Scientist: The target is the thiosulfate sulfurtransferase GlpE from Coxiella burnetii: MMYKQISHLEAWELVKKRDIVIADVRDQDSYEEEHIANALHLSMAKLQEYSEKADKEKPVLVYCYHGISSQSVAQHLVEQGFKEVYSLIGGFETWKAHHPTSDANKN

The starting nanobody, numbered sequentially, is: EVQLVESGGGVVQPGGSLRLSCAASGFTFSKFSMEWVRQAPGKGPEWVSSIDASGDLKLYADSVKGRFTISRDNSKNTLYLQMNSLRPEDTALYYCARGFADDDPSSGVDDYYSSQGTLVTVSS

Predicted starting complex, target first:
């Protein structure tokens, strides 16, 4: 099983059309400052619990700062049995230049 | 200050082997997952492989699976990448990056990496 790398344009369409999990794997301060709308923060401890308890049929979009380290997380989820996993090309830095974001204080 | 210094690159023929090293300092190496990333000329960075803090979980990009082996020696603060059956498309600048801190429930992926890297050239 394989994760897929998708562009910010493909990701935008995916999040508008599907009921998916958006997983932010950056540090907590970066997440709280600004993140993809409706993303949940998935720390290392939360990632383990998530991978054990989550509905693995539900699609997951994983992102980090620049789309590099999110690939390792995406591969891990695939190896834990997740059926549809994506990694965002360009990460949050590319997303915020084109699409809506939220912060913990204003949502 | 966090420092990551790569070595072991060079010029090899297709089918050859190289072993890369990454010497880490300025942080508690044994608490962090580590990654190898490569950047081919004119292209963006590409994730290659990751290893967790203990060395038990190893992950590979599909393009290198079966050919590359990541490892670490926490007593020497060193990360390794054994590259076998090298192909021309493996030609790139290789660098290591620091990942998750295993013992911090608020930590996320940290995209820190050296700007130096070590050059691998695979040409016939």
């Amino acid at each position: 099983m394989m994760y897929k790398q998708i562009s910010h344009l493909e990701a935008w369409e995916l999040v508008k059309k599907r009921d998916i999990v958006i997983a932010d794997v950056r540090d907590q301060d970066s997440y709280e400052e600004e993140h993809i709308a409706n993303a949940l923060h998935l720390s290392m401890a939360k990632l383990q619990e998530y991978s054990e308890k989550a509905d693995k049929e539900k699609p997951v979009l994983v992102y980090c700062y620049h789309g590099i380290s999110s690939q390792s997380v995406a591969q891990h989820l695939v190896e834990q049995g997740f059926k549809e996993v994506y990694s965002l090309i360009g990460g949050f830095e590319t997303w915020k230049a084109h699409h809506p974001t939220s912060d913990a204080n204003k949502n | 200050e966090v420092q990551l210094v790569e070595s072991g690159g060079g010029v090899v023929q297709p089918g050859g082997s190289l072993r890369l090293s990454c010497a880490a300092s300025g942080f508690t190496f044994s608490k962090f997952s580590m990654e190898w990333v490569r950047q081919a000329p004119g292209k963006g960075p590409e994730w290659v492989s990751s290893i967790d803090a203990s060395g038990d979980l190893k992950l590979y990009a599909d393009s290198v699976k079966g050919r590359f082996t990541i490892s670490r020696d926490n007593s020497k603060n060193t990360l390794y990448l054994q590259m076998n059956s090298l192909r021309p498309e493996d030609t790139a600048l290789y660098y290591c990056a620091r990942g998750f801190a295993d013992d911090d429930p608020s930590s996320g992926v940290d995209d820190y990496y050296s700007s130096q890297g070590t050059l691998v050239t695979v040409s016939s």

All structures and binding effects here are computed, and would need confirming by experiment.

Binder Val109 pairs backbones with target Val25 and rests against Val25, Cys64 and Ser69. Binder Leu57 grazes target His76, while binder Ser33 and Asp52 have no steady partners. Is predicted binding lower or higher after S33I+D52N+L57F+V109S?

Colleague: Lower. No reliable pose emerges, and the four replacements cannot be separated.

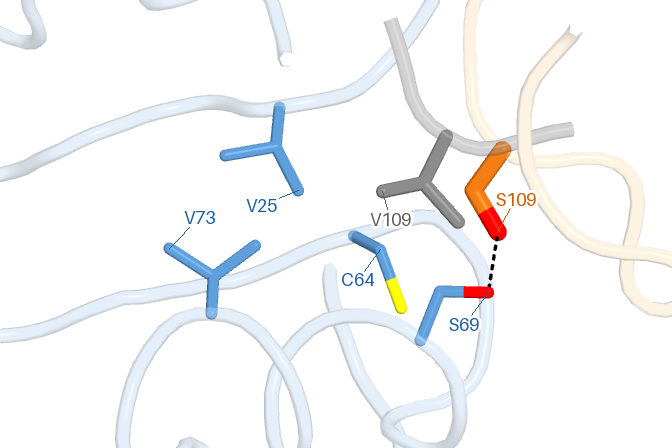
V109S beside target Val25, Cys64, Ser69 and Val73, with the old side chain gray, the new one orange and target residues blue. Only one of the repeated predictions is pictured each time, with dashes for its possible hydrogen bonds; the discussion ignores those that don't recur across predictions.

Scientist: Binder Glu35 hydrogen-bonds to target Ser69, and binder Gly108 skims target Val25, Arg26 and Asp27. How should E35Y+G108L rank against the baseline, still the starting design?

Colleague: Probably below it, with an uncertain predicted pose. Losing the hydrogen bond or crowding the loop could be responsible.

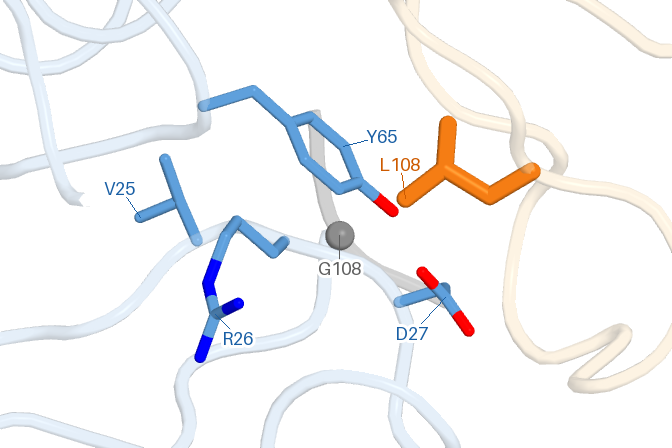
G108L near target Val25, Arg26, Asp27 and Tyr65.

Scientist: Binder Leu59 leans on target His76, which binder Leu57 only brushes. Hypothetically, would L57H+L59H make binding worse or better?

Colleague: Worse, by prediction, with no settled pose. The more polar histidines may replace leucine's packing poorly.

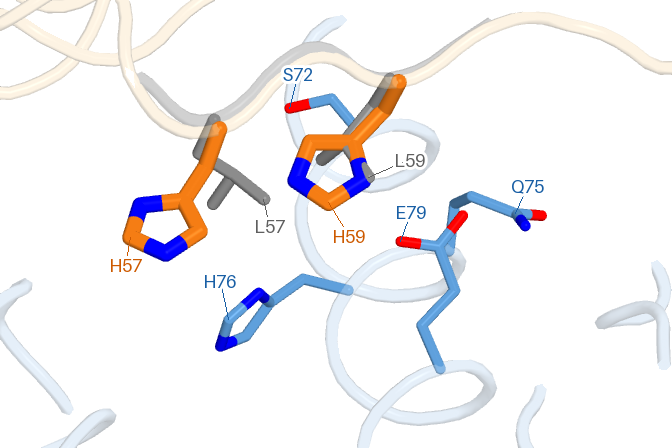
L57H+L59H near target Ser72, Gln75, His76 and Glu79.

Scientist: Binder Asp56 has no steady contact, while Val109 sits against target Val25, Cys64 and Ser69. Tell me whether D56S+V109S gains or loses affinity.

Colleague: It loses predicted affinity and cannot be placed reliably. Serine may be too polar for valine's site, though both replacements could contribute.

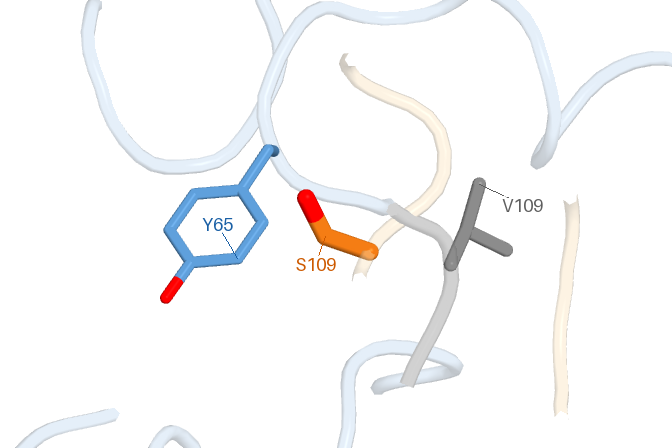
V109S near target Tyr65.

Scientist: Is binding lower or higher after V109L alone, at that same site?

Colleague: Predicted binding is lower, and the pose is unresolved. Leucine is also hydrophobic, so size or shape seems to matter.

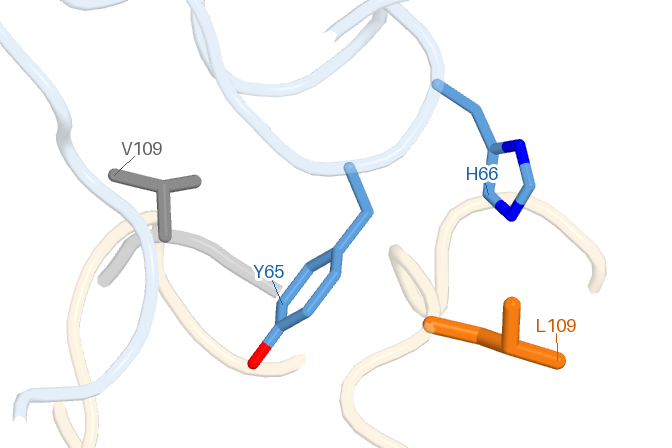
V109L near target Tyr65 and His66.

Scientist: Binder Ser107 lightly touches target Arg26, Asp27, His41 and Ser43, and binder Gly108 skims target residues 25 to 27. How should S107N+G108Y rank?

Colleague: Below the baseline, without a dependable modelled pose. Both mutants enlarging binder Gly108 fare poorly, hinting that the loop needs its smallness or flexibility.

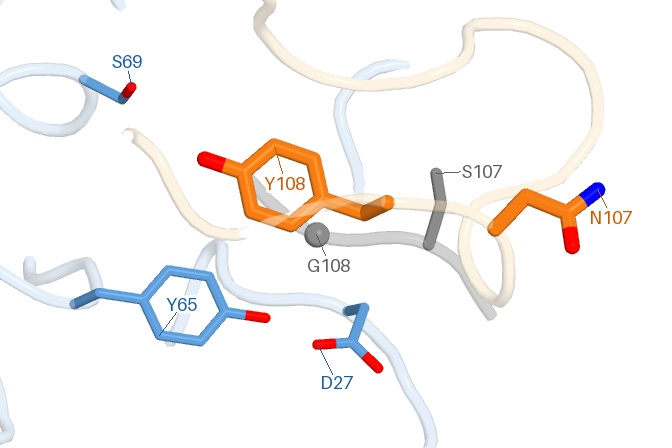
S107N+G108Y near target Asp27, Tyr65 and Ser69.

Scientist: Binder Pro105 makes a backbone hydrogen bond to target Ser43. In the binder, Ser33 is unengaged, Leu57 grazes target His76, and Val109 pairs with target Val25. Would S33A+L57F+P105T+V109G make binding worse or better?

Colleague: Probably worse, as computed. The pose is too uncertain to explain why.

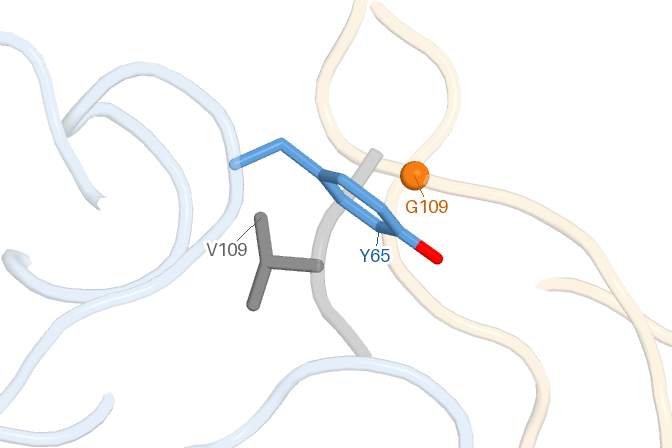
V109G near target Tyr65.

Scientist: Take just the binder's unengaged Ser33 and its Val109, against target Val25, Cys64 and Ser69. Does S33F+V109G gain or lose affinity?

Colleague: It gains predicted affinity and becomes the baseline. Binder Phe33 meets target Met44, while binder Gly109 gives up the backbone pairing. Target Ser69 gains packing from binder Phe100 and a backbone hydrogen bond from binder Asp110. An aromatic ring suits methionine, and glycine may let the loop resettle, but neither is tested alone.

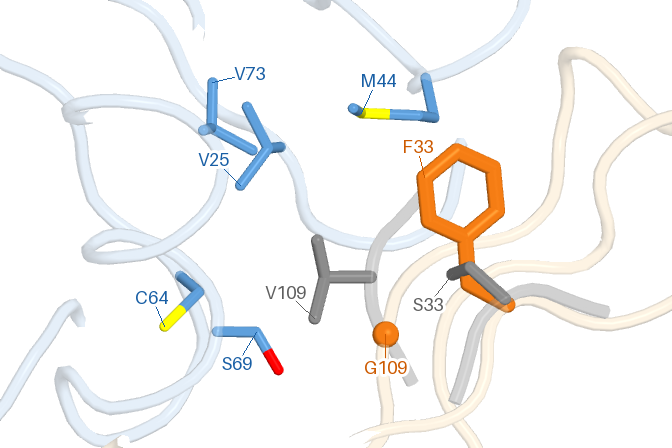
S33F+V109G near target Val25, Met44, Cys64, Ser69 and Val73.

Scientist: Binder Glu35 bonds to target Ser69, and binder Leu57 now rests on target His76. Is binding lower or higher after E35S+L57F?

Colleague: Lower, in the prediction. Binder Ser35 has no steady partner, and Phe57 still meets only target His76. Serine is probably too short to keep the hydrogen bond, and the ring adds little in return.

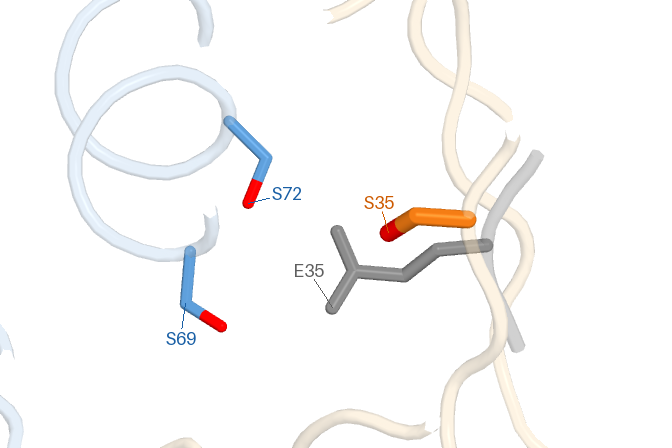
E35S near target Ser69 and Ser72.

Scientist: Combine that pair with replacements of binder Asp52 and Tyr112, neither in steady contact. How should E35S+D52N+L57F+Y112D rank?

Colleague: Below the baseline in predicted binding. The pose shifts and binder Phe57 reaches target Met44, but binder Phe100 leaves target Val25 and Val73, and binder Asp62 nears the like-charged target Glu79. Those costs may outweigh the new packing.

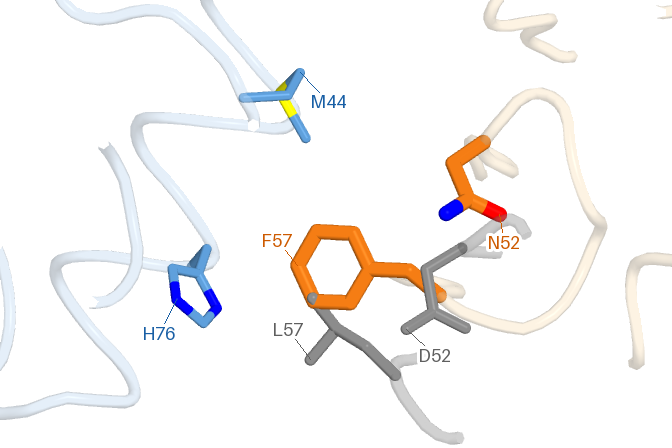
D52N+L57F near target Met44 and His76.

Scientist: Binder Phe33 lies against target Met44. Of the binder's loop residues, Asp102 is unengaged, Pro105 brushes target Gln28, Ser43 and Ala45, and Gly109 brushes target Val25, Tyr65 and Ser69. Hypothetically, would F33S+D102S+P105D+G109V bind worse or better?

Colleague: Worse is the prediction, with no clear pose. Undoing both accepted replacements is a plausible cause, though the other two may contribute.

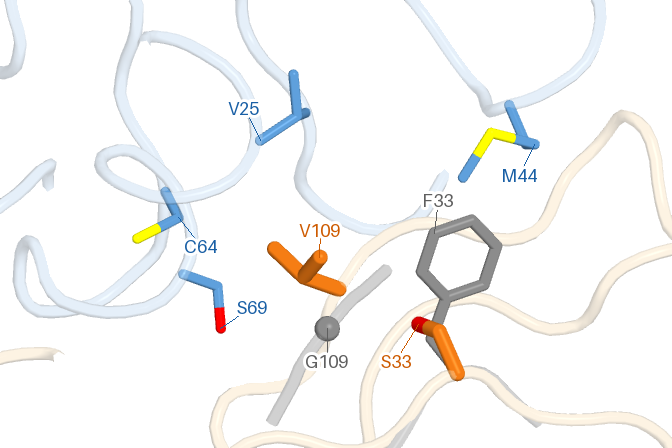
F33S+G109V near target Val25, Met44, Cys64 and Ser69.

Scientist: Binder Tyr112 has no steady target partner. Tell me whether Y112D alone gains or loses affinity.

Colleague: Neither; predicted affinity is essentially unchanged, so the baseline stays. The aspartate is equally unengaged, which probably explains the tolerance.

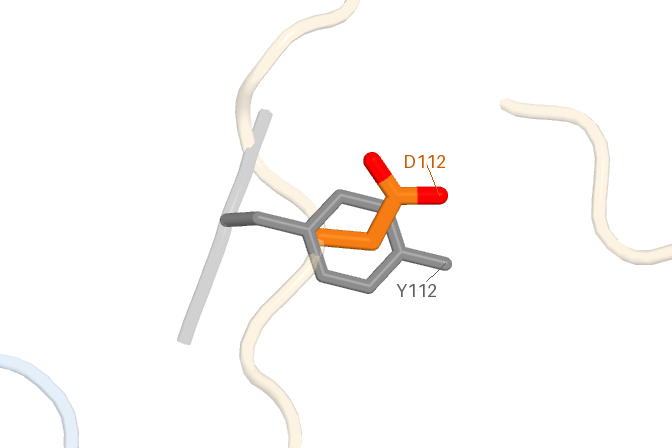
Y112D, with no target residue close enough to draw.

Scientist: Binder Leu59 rests on target Ser72 and His76. As before, the binder's Glu35 bonds to target Ser69, its Leu57 meets target His76, and its Tyr112 is free. Is binding lower or higher after E35S+L57F+L59T+Y112D?

Colleague: Higher, as predicted, and this mutant becomes the baseline. In a shifted pose, binder Thr59 hydrogen-bonds to target Ser72, binder Phe57 spans target Met44, Leu47 and His76, and binder Asp112 meets target His66 and Ile68. Binder Phe33 also reaches target Ser69 and Ser72. The smaller, hydroxyl-bearing threonine may let both rings seat more fully.

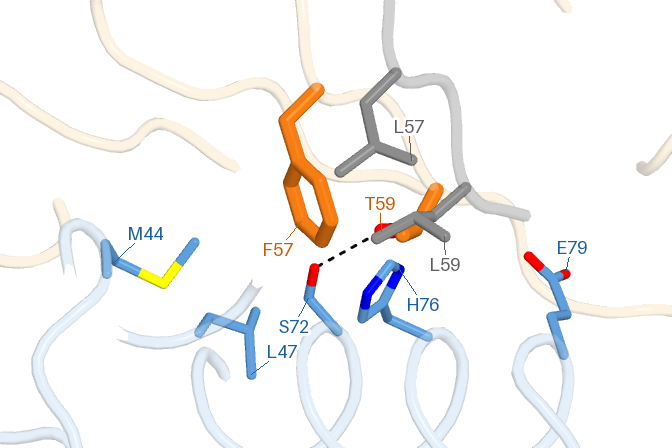
L57F+L59T near target Met44, Leu47, Ser72, His76 and Glu79.

Scientist: Binder Thr59 holds that bond. The binder's Gly109 grazes target Asp27, Ser30 and Tyr65, its Asp110 target Tyr65 and His66, and its Tyr113 target Ile68. How should T59N+G109I+D110Q+Y113N rank?

Colleague: Far below the baseline, by prediction. Binder Ile109 restores backbone pairing with target Val25, but the pose moves, the bond to target Ser72 disappears, and binder Phe33 and Phe57 both leave target Met44. The recovered pairing apparently cannot repay those losses.

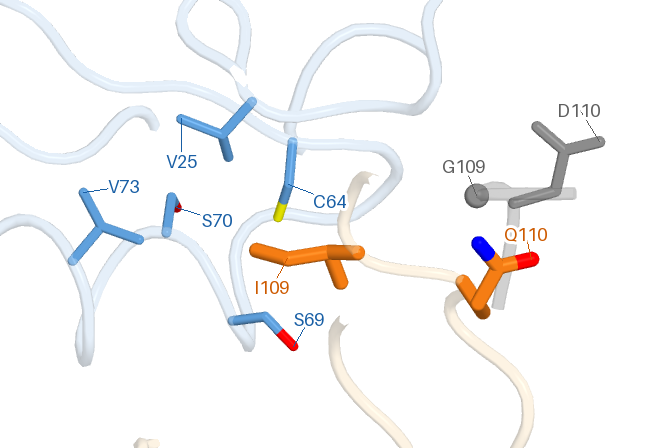
G109I+D110Q near target Val25, Cys64, Ser69, Ser70 and Val73.

Scientist: The binder's Phe57 spans target Met44, Leu47 and His76, its Thr59 bonds to target Ser72, its Gly109 makes only glancing contacts, and its Asp112 meets target His66 and Ile68. Would F57L+T59L+G109V+D112Y make binding worse or better?

Colleague: Worse, as modelled. Binder Leu57 keeps only target His76. The binder's Leu59 packs without the hydrogen bond, Val109 hardly engages, and Tyr112 loses contact. Reduced packing and the missing hydroxyl are likely causes.

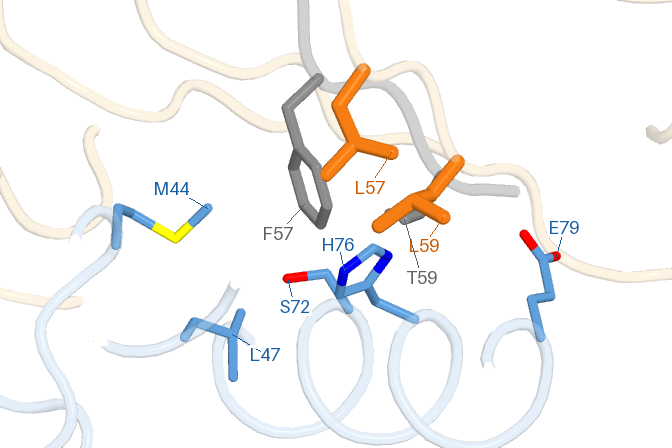
F57L+T59L near target Met44, Leu47, Ser72, His76 and Glu79.

Scientist: Binder Phe33, Phe100 and Asp102 all touch target Met44, with the aspartate bonding to its backbone, while binder Asp112 meets target His66 and Ile68. Does F33N+F100V+D102M+D112M gain or lose affinity?

Colleague: It loses a great deal of predicted affinity, and no trustworthy pose remains. Removing two rings and a hydrogen bond probably dismantles the cluster around target Met44.

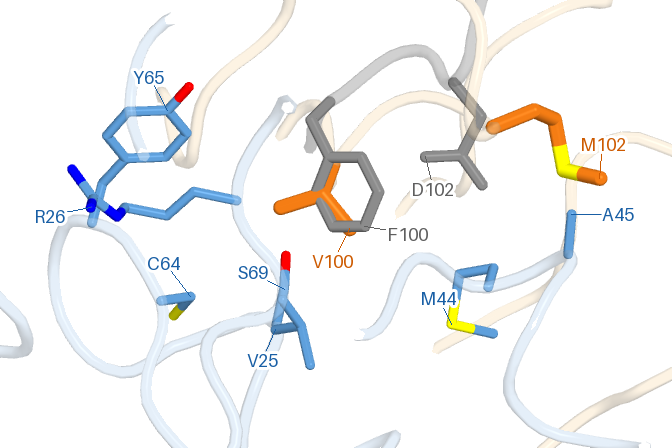
F100V+D102M near target Val25, Arg26, Met44, Ala45, Cys64, Tyr65 and Ser69.

Scientist: Binder Asp52 has no steady target contact. Is binding lower or higher after D52N alone?

Colleague: Predicted binding is far higher, and the replacement is kept. Binder Asn52 only brushes target Met44, so the contacts don't explain the size of the gain. Removing a charge beside a hydrophobic patch may make burial easier. The benefit seems to depend on context, since both earlier mutants containing D52N rank below their baselines.

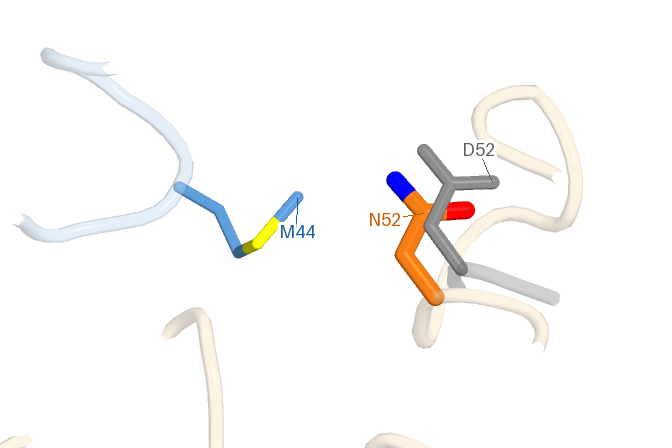
D52N near target Met44.

Scientist: Which design is best overall?

Colleague: The one carrying S33F+E35S+D52N+L57F+L59T+V109G+Y112D, predicted to bind far better than the start: EVQLVESGGGVVQPGGSLRLSCAASGFTFSKFFMSWVRQAPGKGPEWVSSINASGDFKTYADSVKGRFTISRDNSKNTLYLQMNSLRPEDTALYYCARGFADDDPSSGGDDDYSSQGTLVTVSS

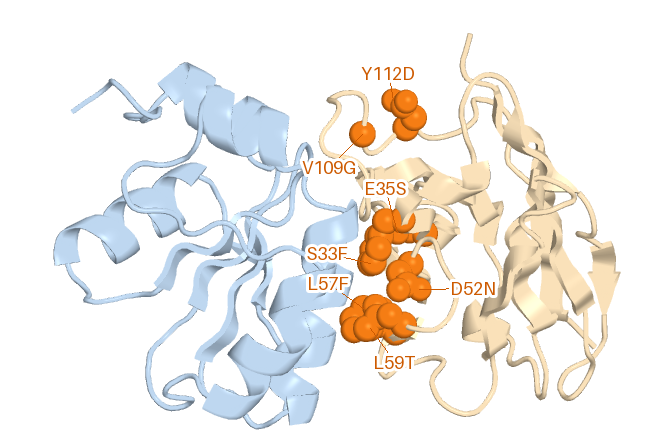
The final complex, with the target pale blue, the binder pale orange and side chains that differ from the start as orange spheres.

Scientist: What does this target want from a binder?

Colleague: The predictions favor aromatic rings at binder positions 33, 57 and 100 around target Met44, with neutral asparagine nearby at binder position 52. They also favor binder Thr59, bonding to target Ser72: it is the only difference between the best design and the poorly ranked E35S+D52N+L57F+Y112D mutant.

Some binder residues support the modelled interface without ever being varied. Trp47 lies against target Tyr3, Gln71, Ser72 and Gln75. Binder Asp111 bonds to the backbone of target residues 66 to 68 and to target Ser69, and binder Lys65 forms a salt bridge with target Glu79.

In the binder's loop, the predictions lean toward glycine at 108 and, alongside Phe33, at 109. They argue against adding bulk there, placing histidines at both 57 and 59, or stripping the rings from around target Met44.